# Mutating a minibinder against a Streptomyces lipocalin

The target was a lipocalin/fatty-acid binding family protein from the Streptomyces griseus group.

Target sequence: MSSLAGKYELLSDPADRAWDDFLIAVGVSDAHREALMMVKPTVEITVADGTWTLKILSELADQESVFTLGEKVTTRLDGANPDGGTSVFTQPADNKLVESFTVGGIQGQVTRDFSADGLTTTFAGGGQVAVRKYKRV

Starting binder: QRRRELTEAERREAIRVFEPLMGRALARAERRGSATEQERRIFRFVLREARRAGGRSDDAEELERIFRGDPIEGMRELYRLYRELRRR

Predicted structure:
């Protein structure tokens, strides 16, 4: 039996071109994009009484989102932190968490698919799609 | 190679982003007693970009030599120099 709570380490190349193209599309500054391409974040998830904590831990920063499903929260996008972003999380399946975001008039989605072995995060927005895979540790 | 035409605003933004990144990476490496590949990559990137922006090659060669011999000492020295840029 798998639990969504856990610790996940990035397997994907942080300098992946699709990731960088996505960051450009959502308005992340050149300096911030360069920094993001050099770090491999760890994602930590806890869920208690309907409250989710999603932590992004890296050399760049330690950040967290604390939310209930349907609540508006600040957009983080694995540490990209686009200016003025708002996200809403939903859970359409037991092993799937969807984050719908709006950043400066751009609408997009982050789909998190969980398995016993890891987490696949798909970022879509601004005409770009990027996939980042993590292993469960 | 990268061109050197940064505006003052672009330079400040780069310092604002990279200075804390370097500081956090160095602190983690010091606590552990060793630098990870990711931590070393951050500092090598900063050094490479400083050379492309017209930095003095003697200073860059010295930092590279220190970094190869003792990565944490190289990280400390580069971080110290980078923080002085903030004061300008």
């Amino acid at each position: 039996m798998s639990s969504l709570a856990g610790k996940y380490e990035l397997l994907s190349d942080p300098a992946d071109r699709a990731w960088d193209d996505f960051l450009i599309a959502v308005g992340v500054s050149d300096a911030h994009r360069e920094a993001l391409m050099m770090v491999k974040p760890t994602v930590e998830i806890t869920v208690a009484d309907g409250t989710w904590t999603l932590k992004i831990l890296s050399e760049l920063a330690d950040q967290e989102s604390v939310f209930t499903l349907g609540e508006k929260v600040t957009t983080r996008l694995d540490g990209a932190n686009p200016d003025g972003g708002t996200s809403v999380f939903t859970q359409p399946a037991d092993n799937k968490l969807v984050e719908s975001f709006t950043v400066g008039g751009i609408q997009g989605q982050v789909t998190r698919d969980f398995s016993a072995d890891g987490l696949t995060t798909t970022f879509a927005g601004g005409g770009q799609v990027a996939v980042r895979k993590y292993k469960r540790v | 190679q990268r061109r050197r035409e940064l505006t003052e605003a672009e330079r400040r933004e780069a310092i604002r982003v990279f200075e804390p990144l370097m500081g956090r990476a160095l602190a983690r490496a010091e606590r552990r007693g060793s630098a990870t590949e990711q931590e070393r990559r951050i500092f090598r990137f900063v050094l490479r970009e400083a050379r492309r922006a017209g930095g003095r090659s003697d200073d860059a060669e010295e930092l590279e030599r220190i970094f190869r011999g003792d990565p944490i000492e190289g990280m400390r020295e580069l971080y110290r120099l980078y923080r002085e840029l903030r004061r300008r």

Every structure and binding change here was predicted, not measured.

## The two contacting helices

We begin with four binder mutations: E to D at position 13, A to L at 14, E to S at 39 and F to M at 45. E13 had hydrogen-bonded to target S29, A14 had grazed target A31, E39 had lain against target E59, and F45 against target E34 and M38. Predicted binding was weaker. No reliable pose emerged, leaving the cause open.

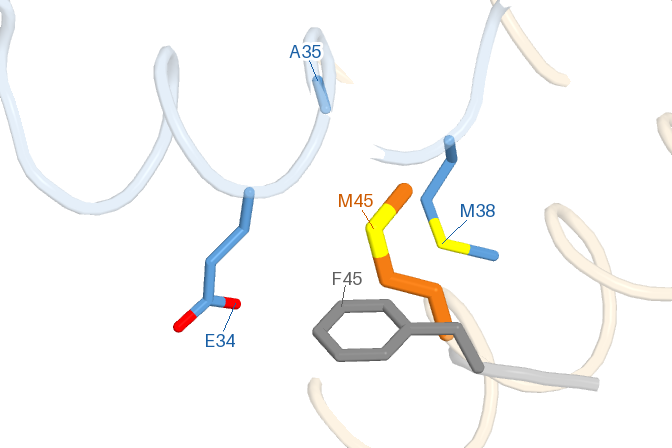
F to M at position 45 near target E34, A35 and M38, with the old side chain gray, the new orange and target residues blue. Here and below, any dashes link polar atoms that lie close in one sampled model; a bond that most other predictions lack is treated as absent in the text.

The second trial changed R to L at position 28 and R to F at 41. R28 had bonded to the target's S58 backbone and paired with its D62, while R41 had brushed target M37 and M38. This variant was predicted to bind worse. Its placement was uncertain, but losing positive charge near an acidic surface may have mattered.

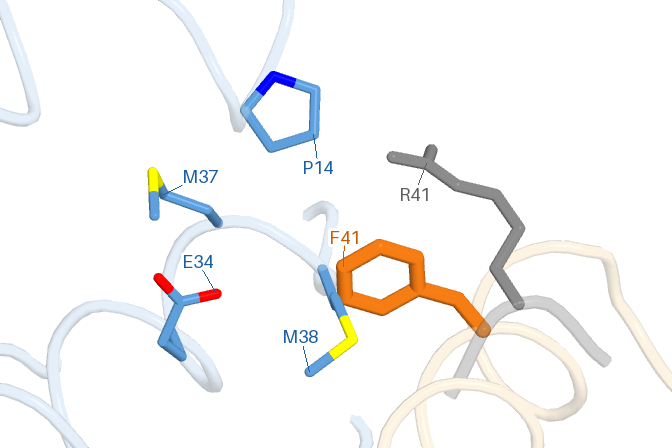
R to F at position 41, overlaid on the earlier pose, near target P14, E34, M37 and M38.

Next came V to I at position 17, which rested on target A31 and H32. The mutation was predicted to be neutral and was not kept. Isoleucine touched the same residues, while binder R24 lost its salt bridge to target D62; the extra methyl group apparently offered little.

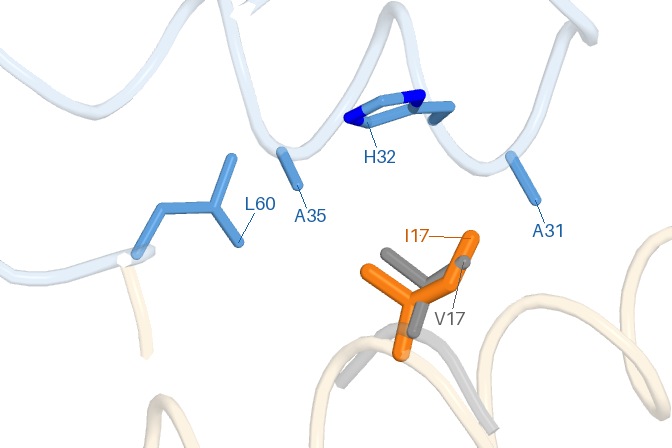
V to I at position 17, near target A31, H32, A35 and L60.

The fourth trial combined R to F at position 28, the partner of target S58 and D62, with I to L at 42, which sat against target M38 and E59. The pair was expected to reduce affinity. No dependable structure resulted, though phenylalanine could not have reproduced arginine's polar bonds.

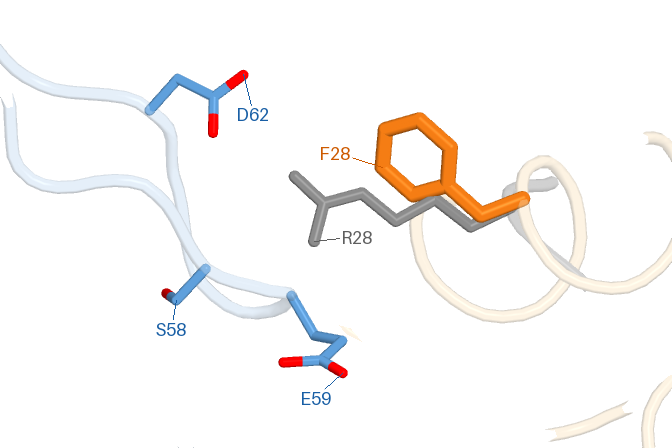
R to F at position 28, overlaid on the earlier pose, near target S58, E59 and D62.

## The edges of the interface

Still working from the starting binder, the fifth trial changed A to P at position 9 and E to K at 49. Neither had consistently touched the target. Predicted binding was stronger, making this the best design so far. K49 formed a salt bridge with E34 on the target's helix. The charge reversal was the likelier cause, although P9, which remained out of contact, was never tested separately.

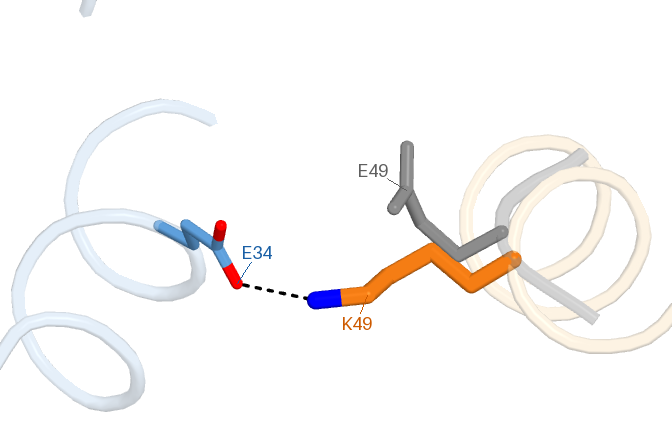
E to K at position 49, near target E34.

Onto that design went P to Q at position 20, a first-helix site with no lasting target contact. The mutation was predicted to be beneficial and was kept. Glutamine hydrogen-bonded to the backbone of target L60, and binder R24 now did too. An amide suits an exposed loop backbone, and removing proline may also have relaxed the helix.

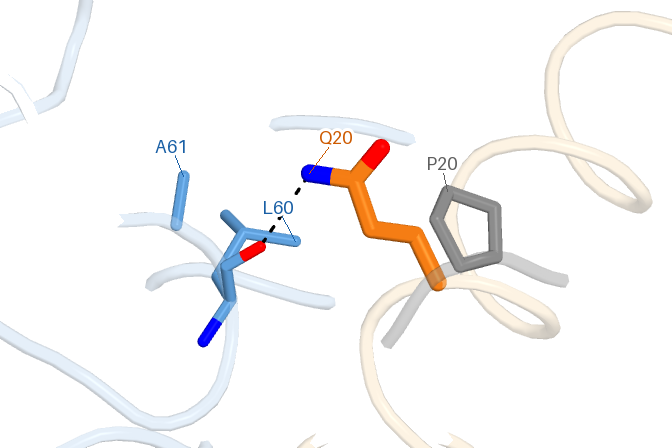
P to Q at position 20, near target L60 and A61.

## Around target M38 and E59

The seventh trial changed Q to H at position 38, in the second helix. Glutamine had bonded to the target's M38 backbone and leaned on its M38 and K40. Histidine was expected to enhance affinity, and it joined the best design so far. It preserved the backbone bond and added a hydrogen bond to target E59, which also paired with binder R28. Bridging two stretches of the target plausibly explained the gain.

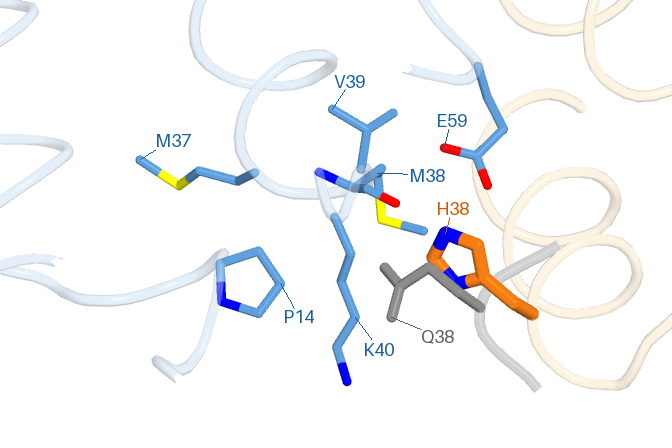
Q to H at position 38, near target M38, K40 and E59.

Then came V to I at position 17, R to N at 28, H to M at 38 and K to H at 49. On the target, the old residues had respectively touched A31 and H32, S58 and E59, M38 and E59, and E34. The combination was predicted to be strongly deleterious. I17 kept its neighbors, but N28 lost contact, the new methionine merely lay against target M38, and H49 traded a salt bridge for a hydrogen bond. These polar losses probably added up.

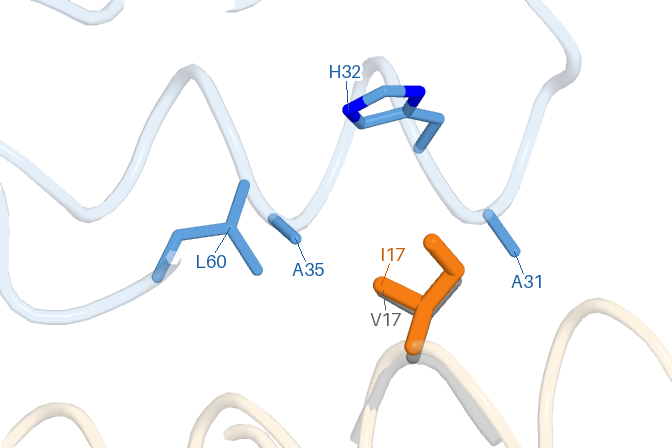
V to I at position 17, near target A31, H32, A35 and L60.

The ninth trial paired Q to S at position 1, away from the target, with H to Q at 38, the link between target M38 and E59. These mutations were expected to hurt. Glutamine recovered its former contacts without the bond to target E59, supporting our reading of the seventh trial.

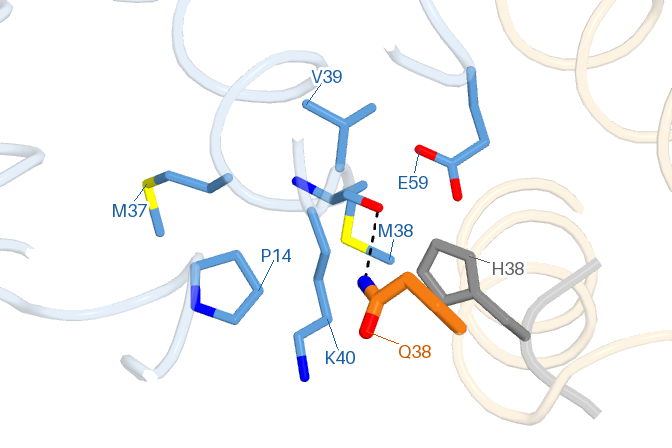
H to Q at position 38, near target M38, K40 and E59.

What about R to K at position 41, where arginine only skimmed target M38? Predicted binding was far weaker than for the best design so far. Lysine settled against that methionine, and binder V17 lost touch with target A31. Such modest shifts did not explain so large an effect.

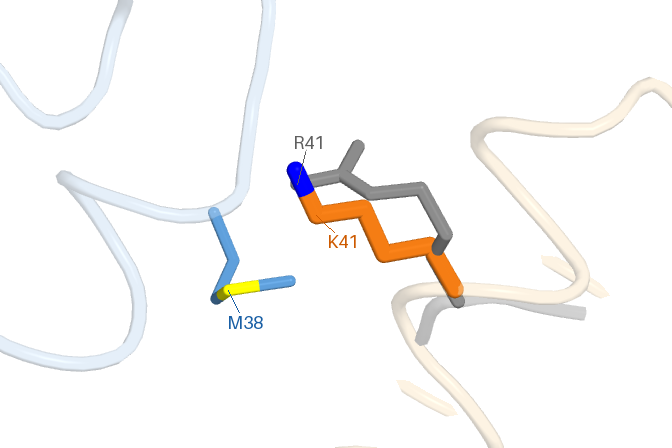
R to K at position 41, near target M38.

## Along the binder's first helix

The eleventh trial changed R to P at position 2, V to I at 17, E to G at 19 and A to I at 25. R2 and E19 had lacked stable target contacts, V17 had met target A31 and H32, and A25 had scarcely reached target E59. The variant was predicted to bind better, and all four mutations were carried forward. I25 rested against target E59, while I17 retained only target H32. Better filling at position 25 was a plausible reason, since I17 alone had seemed neutral, but no trial isolated it.

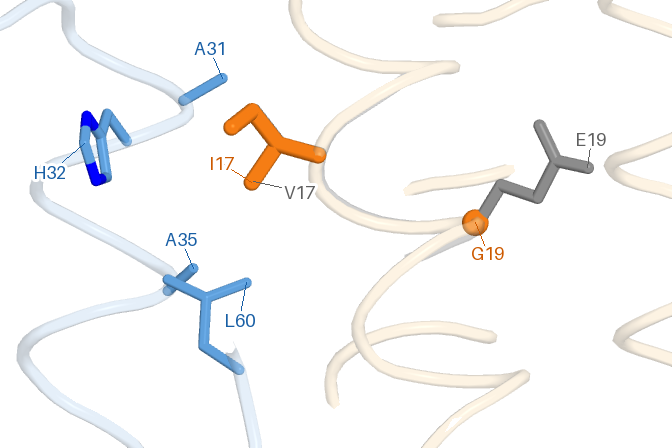
V to I at position 17 and E to G at 19, with target A31, H32, A35 and L60.

Next were E to L at position 13, Q to V at 20, L to F at 21 and K to H at 49. E13, Q20 and K49 had made polar bonds to target S29, L60 and E34 respectively, and L21 had nestled against target E59 and L60. The set was expected to reduce affinity sharply. Without a trustworthy pose, lost bonds and crowding by phenylalanine remained only possibilities.

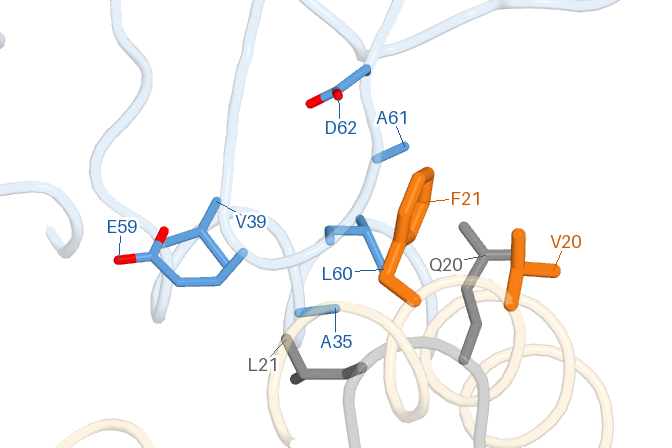
L to F at position 21 and Q to V at 20, overlaid on the earlier pose, near target A35, E59 and L60.

The thirteenth trial changed only L to N at position 21, beside target E59 and L60. It was predicted to bind far worse. No convincing arrangement emerged, but a shorter, polar side chain probably made a poor substitute for leucine's hydrophobic surface.

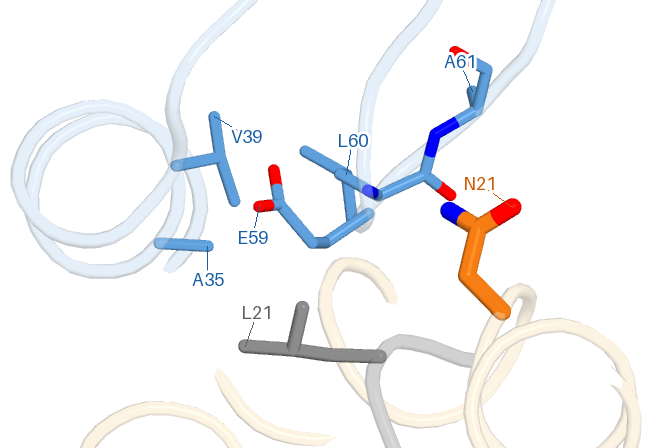
L to N at position 21, overlaid on the earlier pose, near target A35, V39, E59 and L60.

## Across the binding face and beyond

The fourteenth trial brought F to M at position 18, I to M at 25, H to F at 38 and F to Y at 45. F18 had touched target A31; I25, target E59; H38, target M38, K40 and E59; and F45, target E34 and M38. Predicted binding was much weaker. The complex could not be modelled reliably. Phenylalanine lacks histidine's hydrogen-bonding nitrogens, but any of the four could have contributed.

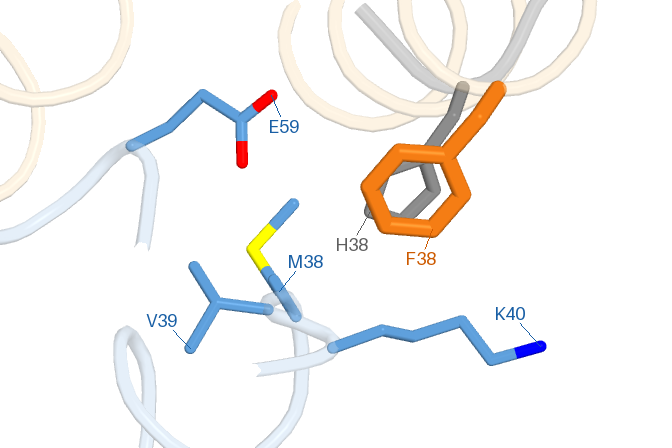
H to F at position 38, near target M38, V39, K40 and E59.

Then came D to H at position 70, a loop site with no persistent target contact. Predicted binding was essentially unchanged, and the mutation was left behind. Histidine made no steady contact either, presumably explaining the indifference.

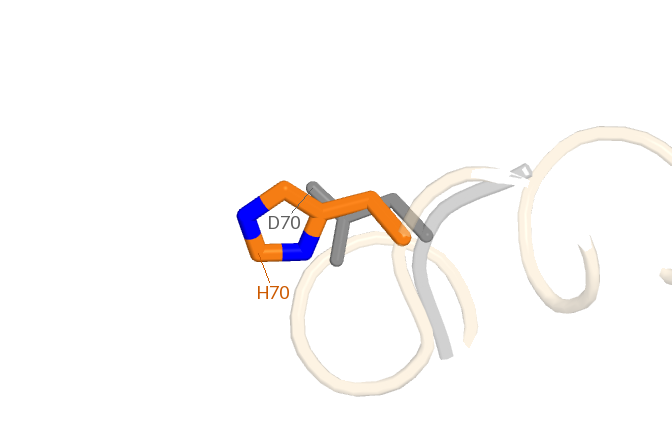
D to H at position 70, with no target residue close enough to draw.

The sixteenth trial changed E to R at position 13, L to I at 21, R to H at 28 and R to K at 41. E13 had met target S29; L21, target E59 and L60; and R28, target S58 and E59. R41 had sat near the similarly charged target K40. The mutations were expected to hurt greatly. R13 paired with target D83 and I21 touched target A35 and L60, but H28 and K41 had no stable partners, and binder H38 lost its bond to target E59. A loosened grip on that glutamate may have contributed, as may K41, already unfavorable alone.

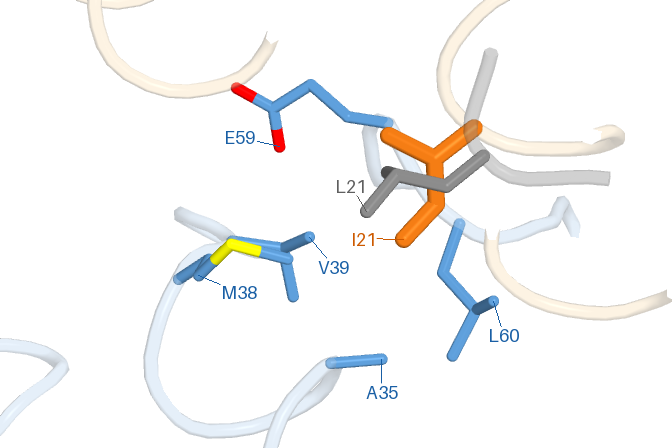
L to I at position 21, near target A35, M38, V39, E59 and L60.

## The whole interface

The best design overall came from the eleventh trial and was predicted to bind far better than the start. It carried P2, P9, I17, G19, Q20, I25, H38 and K49.

Final binder: QPRRELTEPERREAIRIFGQLMGRILARAERRGSATEHERRIFRFVLRKARRAGGRSDDAEELERIFRGDPIEGMRELYRLYRELRRR

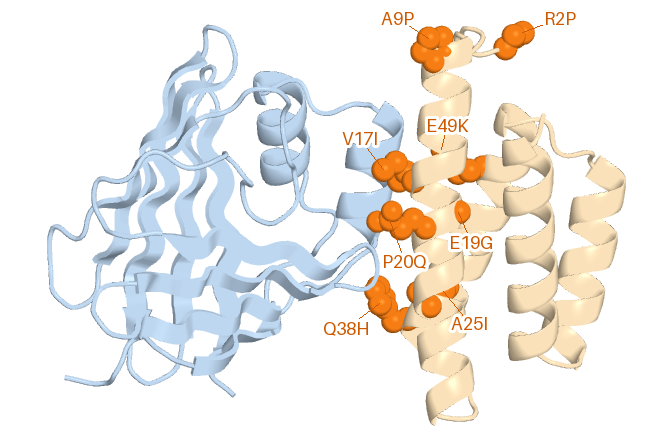
The final complex, with the target pale blue, the binder pale orange and side chains differing from the start as orange spheres.

So what did this target want? Along its S58 to D62 stretch, the predictions favored hydrogen-bond donors around a hydrophobic center: binder Q20, R24 and R28 reaching the backbone, with L21 and perhaps I25 supplying close packing. R24 was never varied, so its role rested on contacts alone.

On the binder's second helix, they favored histidine at 38 to link target M38 and E59, arginine over lysine at 41, and probably a positive charge at 49 opposite target E34. Hydrophobic binder residues 17, 18, 42 and 45 covered the target's helix, with binder E13 bonding to target S29 nearby.

The clearest things to avoid were asparagine at binder position 21 and lysine at 41. Every variant replacing binder E13, R28 or F45 was also predicted to bind worse, although those mutations always came with others.